Our target is PerR, the peroxide-responsive transcriptional repressor from Rugosimonospora, or possibly one domain of it: MGGGQAHADGDGIAQVLRAAGLTITAPRRAVYRLLFGRERPVGAGEVFDLLRADGSRLGITSVYRVLHSFAGAGLVHVFAGEEQRYRICDPVPHAHLVCEECGRVIERPADTVRQWLSAARHDADFVANVERSDVYGLCGRCRPGSHVGPTPSASTVGDTP

Our starting design is a 63-residue minibinder: SNSEIRYLYQQFEVVADAYDDFEAEAEENGDANSEEFRRRRRQFERQLEQLWQQLVRLLQEQQ

Folding the sequences together gives this model.
């Protein structure tokens, strides 16, 4: 969690948006403020719901447009699933272990994941994108030790658009 | 094509307007936490997500 998350107040959000090459708009400020400091990724519908609870009149279309612009600018990571979910990410290269049950995200240095990806794709004539290499499964809280753990966990990519 | 993007955006806006109205009606009626509301909400979100993913794919092809 890098310095970008320290810009939750005042014009700190404006500085983050400007540094990302985004024009500063009230919708972008509002969505960024909502996402700031959250460890669990959230979908567009949840962002919309939280904005409404906060008194915002921003429509769902604007929420999608803002999230898309953040993803394109690298301000948020997009997590795969039936609905895409978004989380502000540190710009330092890293990969994610994502709990499919509670949404907990565990960050791992890219180097540890890069070594595995190198081995997995060795003869596949494939260039892996390490920074989009998320691993989906169950965290320790969501997987009590009473049952034999499944050997294969849900793989990333492939089953998302 | 630009016309395909415009068409999908128009379809997205129709569903989004219906979703906004649904949310506003549920809030006014105090039904925002019922299970039926959450189920219908997920249906709207699924439709929006599908349309949005198609839009993003076409927009990326323009880049």
């Amino acid at each position: 969690m890098g310095g970008g998350q320290a810009h939750a107040d005042g014009d700190g959000i404006a500085q983050v948006l400007r540094a990302a090459g985004l024009t500063i708009t009230a919708p972008r400020r509002a969505v960024y403020r909502l996402l700031f400091g959250r460890e669990r990724p959230v979908g567009a519908g949840e962002v919309f719901d939280l904005l409404r609870a906060d008194g915002s009149r921003l429509g769902i279309t604007s929420v999608y447009r803002v999230l898309h612009s953040f993803a394109g600018a690298g301000l948020v990571h997009v997590f795969a699933g039936e609905e895409q979910r978004y989380r502000i990410c540190d710009p330092v290269p890293h990969a994610h272990l994502v709990c499919e049950e509670c949404g907990r995200v565990i960050e791992r240095p890219a180097d540890t994941v890069r070594q595995w990806l190198s081995a997995a794709r060795h003869d596949a004539d494939f260039v892996a994108n390490v920074e989009r290499s998320d691993v989906y499964g169950l965290c320790g809280r969501c997987r009590p030790g009473s049952h034999v753990g499944p050997t294969p966990s849900a793989s990333t990519v492939g089953d998302t658009p | 094509s630009n016309s395909e993007i415009r068409y999908l955006y128009q379809q997205f806006e129709v569903v989004a307007d219906a979703y906004d109205d649904f949310e506003a009606e549920a809030e006014e009626n105090g039904d925002a936490n019922s299970e039926e509301f959450r189920r219908r909400r997920r249906q709207f979100e699924r439709q929006l997500e599908q349309l949005w993913q198609q839009l993003v794919r076409l927009l990326q092809e323009q880049q």

The site to watch on PerR includes a helical stretch carrying Phe48, Asp49 and Arg52, another carrying Ile60, Thr61, Tyr64, Arg65 and His68, and an acidic loop from Gly81 to Gln84. Nothing here has been assayed; every structure and every effect on binding is a model's prediction. At each step, a script makes one or more swaps in the best design so far, which we call the template.

## Step 1: A16G

We begin by removing the methyl group of Ala16, in the binder's first helix. The starting design has no reliable placement on PerR, so we cannot say what it touches. The swap is predicted to be strongly beneficial, and the variant becomes our template. The binder now settles with Gly16 just grazing the target's Ile60 and Thr61. Glycine usually costs helix stability, but here the absence of a side chain probably lets the two backbones approach closely.

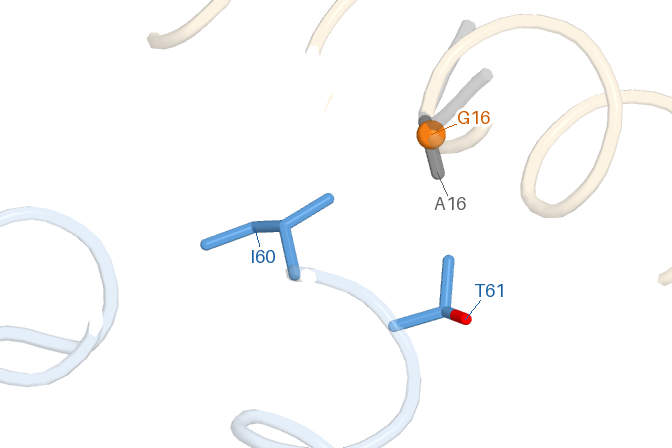
A16G beside target Ile60 and Thr61, with the old side chain in gray, the new residue in orange and target residues in blue. Only one of the repeated predictions is pictured each time, with dashes for its possible hydrogen bonds; the description keeps to bonds found in a majority of the models.

## Step 2: Y19R

One turn along, binder Tyr19 rests against the target's Phe48 and Ile60. Arginine in its place is computed to be unfavorable, so tyrosine stays. The arginine reaches the same pair, but a flexible, charged chain is probably a poorer cover for them than a ring. Binder Glu45 also ends up near the like charge of target Asp49.

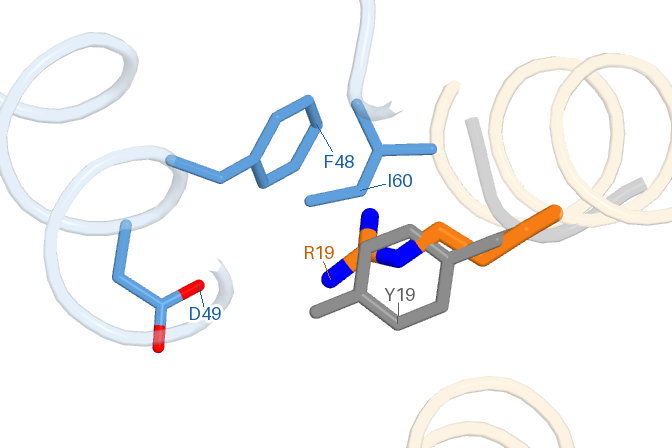
Y19R with target Phe48, Asp49 and Ile60.

## Step 3: V56S

In the binder's second helix, Val56 leans on target His68. Swapping it for serine is predicted to weaken binding, and we keep valine. Serine only brushes the histidine, which suggests that a useful bit of nonpolar contact is lost.

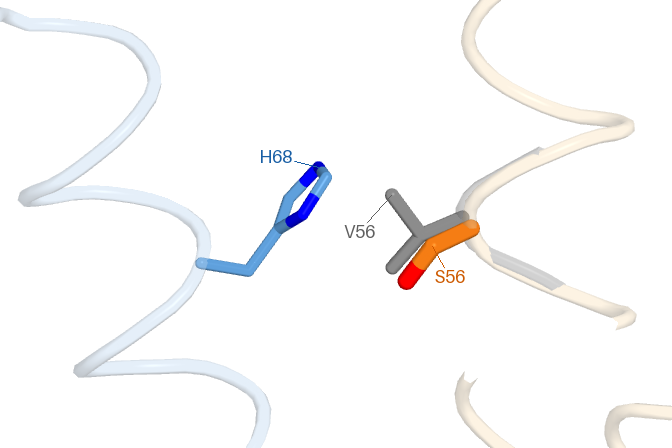
V56S near target His68, with the old binder laid onto the new pose.

## Step 4: E13D+L48F+E49W

Now three binder residues change together. Glu13 forms a salt bridge with target Arg65, and Leu48 sits against target Ile60 and Tyr64. Glu49 hydrogen bonds to the target's Tyr64 and Gln84 backbone, while lying against its similarly charged Glu83. The modelled interface deteriorates sharply, and the template stands. No dependable pose remains. Two bulky rings may crowd the interface, but we cannot single out any swap.

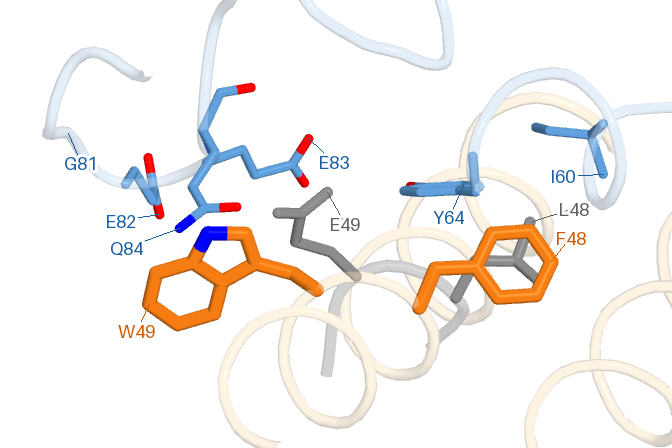
L48F+E49W with target Ile60, Tyr64 and Gly81 to Gln84.

## Step 5: E45Y

Binder Glu45, which only skims target Gly45, becomes tyrosine. This is predicted to improve binding, and we carry it forward. The ring lies against the target's Gly45, Asp49 and Ile60 and hydrogen bonds to Asp49, although binder Tyr19 and Asp20 lose their hold around target Ile60. The gain could come from the new contacts, or simply from removing a negative charge near an acidic part of PerR.

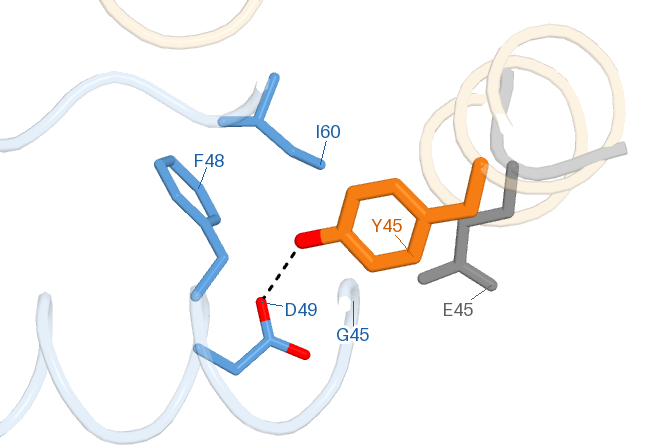
E45Y among target Gly45, Phe48, Asp49 and Ile60.

## Step 6: F12S

Binder Phe12 lays its ring against target Thr61 and Tyr64. Serine here is predicted to be severely deleterious, so the template is unchanged. That packing gives way to a backbone hydrogen bond with target Thr61, and binder Glu23 loses contact with target Phe48. A small polar residue apparently cannot replace the surface that the ring buries.

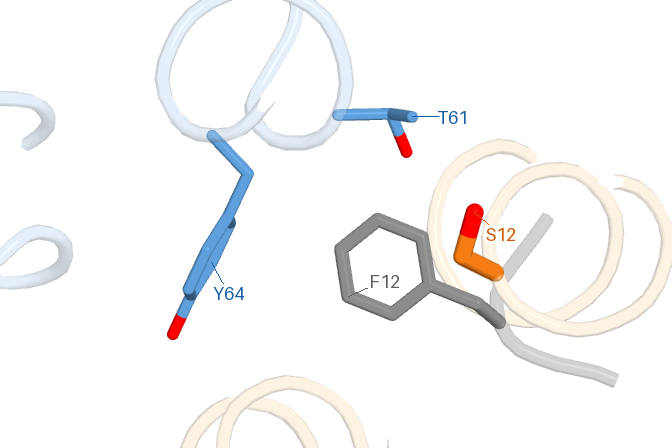
F12S facing target Thr61 and Tyr64.

## Step 7: F12D+E49W+Q53E

This step replaces binder Phe12 and Glu49, both partners of target Tyr64. It also changes binder Gln53, which hydrogen bonds to the backbone of target Gly81 and Glu82 and rests on Gln84. The combination is computed to be highly unfavorable and is dropped. The binder has no credible placement, perhaps because it trades a ring for a charge and adds an acid beside an acidic loop, though the effects cannot be separated.

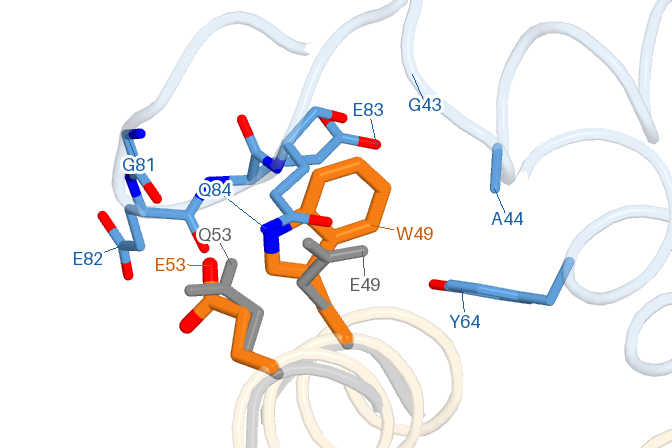
E49W+Q53E laid onto the template's pose, near target Tyr64 and Gly81 to Gln84.

## Step 8: G16A+R41G+Q53Y

Here binder Gly16, next to target Ile60 and Thr61, returns to alanine. Binder Arg41, salt bridged to target Asp49, becomes glycine, and Gln53, the binder's link to the loop backbone, becomes tyrosine. Together they are predicted to impair binding greatly, and none is kept. The pose is again uncertain. That echoes the starting design with its Ala16, but the other swaps may contribute too.

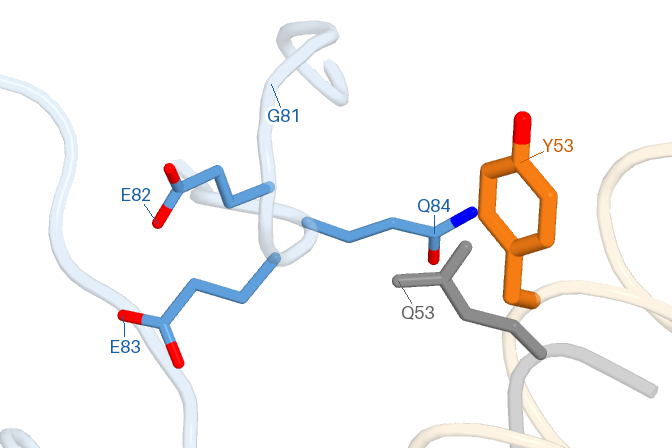
Q53Y beside target Gly81, Glu82, Glu83 and Gln84.

## Step 9: Y45A

What happens if binder Tyr45, touching target Gly45, Asp49 and Ile60, is cut back to alanine? The swap is predicted to be neutral, and the template retains tyrosine. Alanine makes no lasting contact, but binder Tyr19 and Asp20 recover theirs around target Ile60. So the benefit in step 5 may owe more to losing glutamate than to gaining a ring.

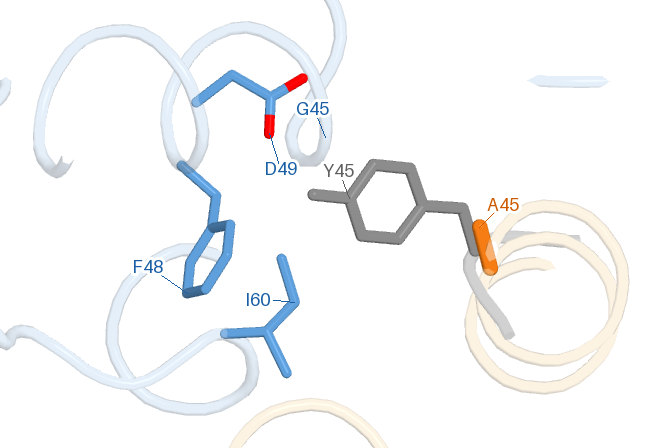
Y45A with target Gly45, Phe48, Asp49 and Ile60.

## Step 10: E49K

Next we reverse the charge of binder Glu49, which sits close to target Glu83 and hydrogen bonds to target Tyr64 and the Gln84 backbone. The modelled interface deteriorates badly, so glutamate stays. Lysine still touches target Glu83, but both hydrogen bonds vanish. Those specific bonds seem to matter more than relieving the apparent repulsion.

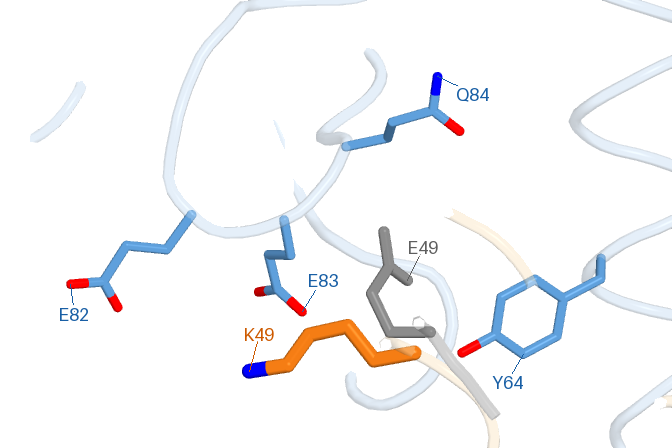
E49K with target Tyr64, Glu82, Glu83 and Gln84.

## Step 11: L48E+E49K+V56I

The same lysine now comes with swaps at binder Leu48, which contacts target Ile60 and Tyr64, and binder Val56, now only grazing target His68. This set is predicted to be strongly deleterious and is discarded. There is no trustworthy pose to inspect. E49K could be enough by itself, and a charge in leucine's nonpolar spot may add to the cost.

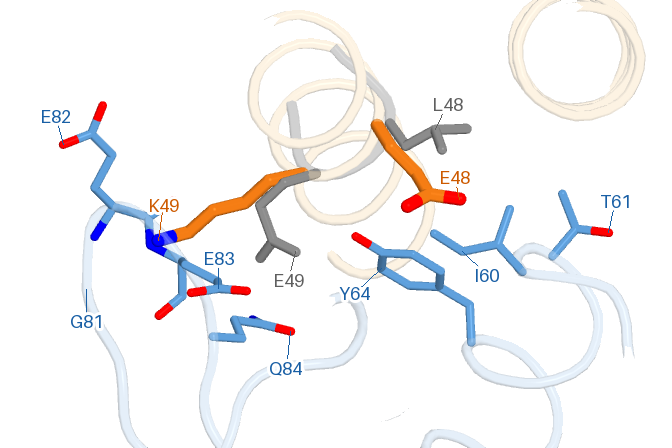
L48E+E49K laid onto the template's pose, near target Ile60, Thr61, Tyr64 and Gly81 to Gln84.

## Step 12: L48F

This time binder Leu48 changes alone, presenting phenylalanine to its partners, target Ile60 and Tyr64. The swap is predicted to weaken binding substantially, and leucine remains. The ring touches both partners, so the contacts do not readily explain so large a drop. Binder Glu23 leaves target Phe48 and pairs with target Arg57, hinting that the extra bulk shifts the binder.

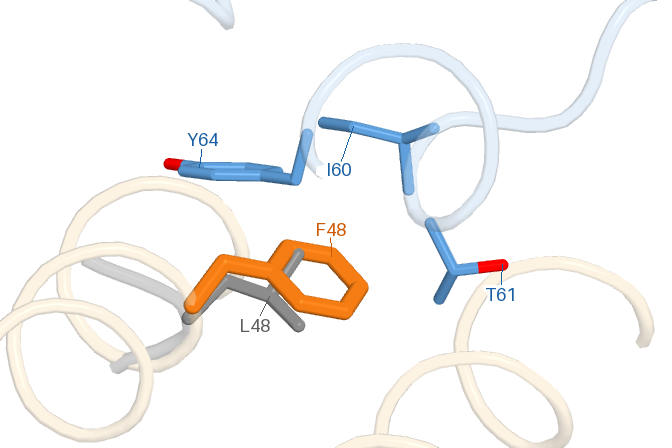
L48F against target Ile60, Thr61 and Tyr64.

## Step 13: F12V

We return to binder Phe12, on target Thr61 and Tyr64, and try valine. The result is computed to be very unfavorable, so we keep the template. The binder can no longer be placed with confidence. Being hydrophobic seems insufficient here: valine is short, and its branched shape suits a helix poorly.

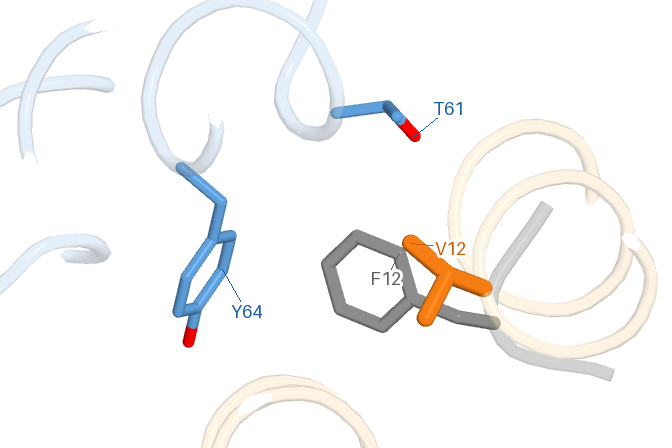
F12V with target Thr61 and Tyr64.

## Step 14: E13L

Binder Glu13, the salt bridge partner of target Arg65, becomes leucine. Predicted binding is essentially unchanged, and the swap is not adopted. Leucine settles against target Thr61, while binder Tyr9 picks up a hydrogen bond to target Arg65. These contacts may compensate for the missing bridge.

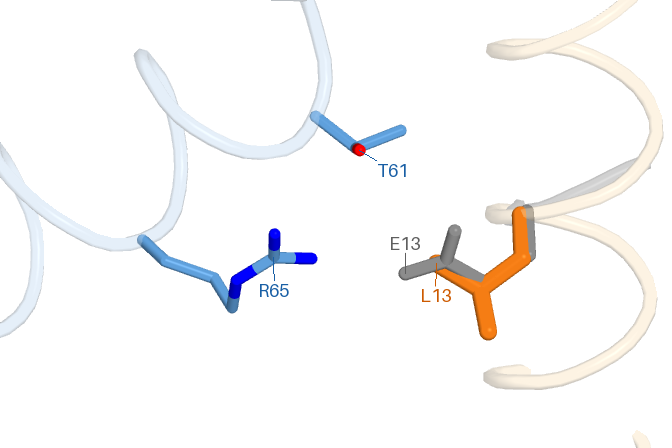
E13L near target Thr61 and Arg65.

## Step 15: G16D

Now aspartate replaces binder Gly16, which lightly touches target Ile60 and Thr61. This is predicted to impair binding severely, and glycine stays. Aspartate contacts Ile60 and hydrogen bonds to Thr61, yet binder Glu23 and Leu48 come away from target Phe48 and Tyr64, respectively. As with alanine, a side chain here probably acts as a wedge.

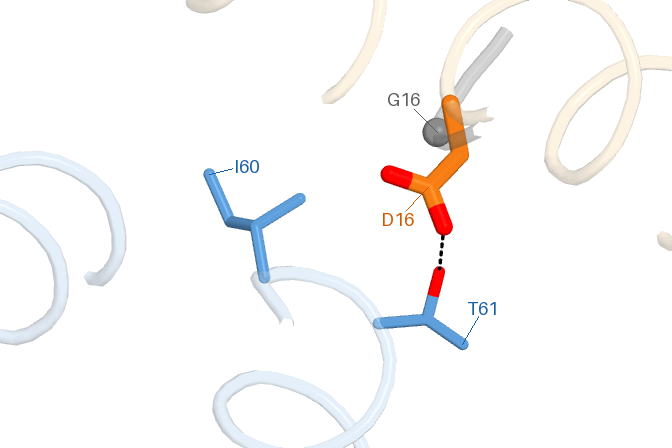
G16D beside target Ile60 and Thr61.

## Step 16: N2L+F12W+R41K

Of these binder residues, Asn2 has no persistent contact, Phe12 lies on target Thr61 and Tyr64, and Arg41 pairs with target Asp49. The modelled interface improves, and all three swaps enter the template. Leucine still makes no steady contact, lysine preserves the salt bridge, and tryptophan extends the packing to target Arg65. The larger ring is a plausible contributor, but no variant isolates it, and neighboring contacts shift too.

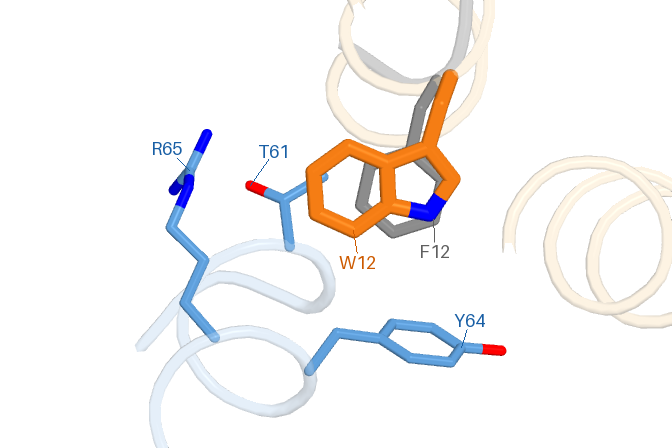
F12W with target Thr61, Tyr64 and Arg65.

## Step 17: E23V

Binder Glu23 lies against target Phe48, near target Asp49. Valine here is predicted to strengthen binding, and we keep it. It nestles against target Phe48 and Arg52, and binder Tyr45 regains contact with target Ile60. The likely benefit is a nonpolar partner for the target's ring, without the repulsion from its Asp49.

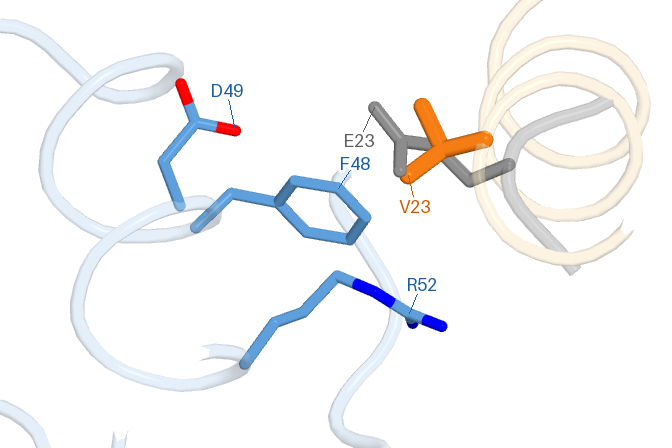
E23V among target Phe48, Asp49 and Arg52.

## What PerR wants from a binder

The best design overall carries N2L+F12W+A16G+E23V+R41K+E45Y. It has a confidently modelled interface and is computed to be far more favorable than the start.

Here is its sequence: SLSEIRYLYQQWEVVGDAYDDFVAEAEENGDANSEEFRRRKRQFYRQLEQLWQQLVRLLQEQQ

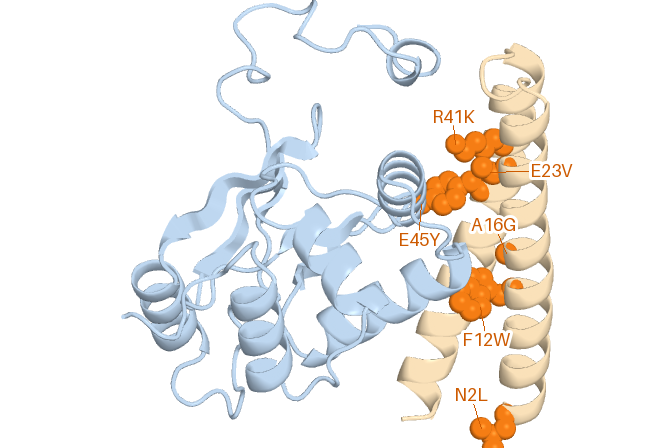
The final complex, with the target in pale blue, the binder in pale orange and side chains that differ from the start as orange spheres.

On the binder's first helix, the predictions favor glycine at 16 and a large aromatic at 12, covering target Thr61 and Tyr64. They prefer tyrosine to arginine at 19 and valine to glutamate at 23, both against target Phe48. Position 13 accepts glutamate or leucine.

On the second helix, they favor leucine at 48, against target Ile60 and Tyr64, glutamate at 49 for its hydrogen bonds, and valine over serine at 56. Position 45 does about equally well with tyrosine or alanine. In the final model, binder Lys41 pairs with target Asp49, binder Trp52 covers target Tyr64 and His68, and binder Gln53 holds the loop backbone, although no single swap tests these.

The predictions argue against a side chain at binder position 16, small residues at 12, phenylalanine at 48, lysine at 49, and acids near target Asp49. Above all, they favor a close fit around the target's Ile60, Thr61 and Tyr64.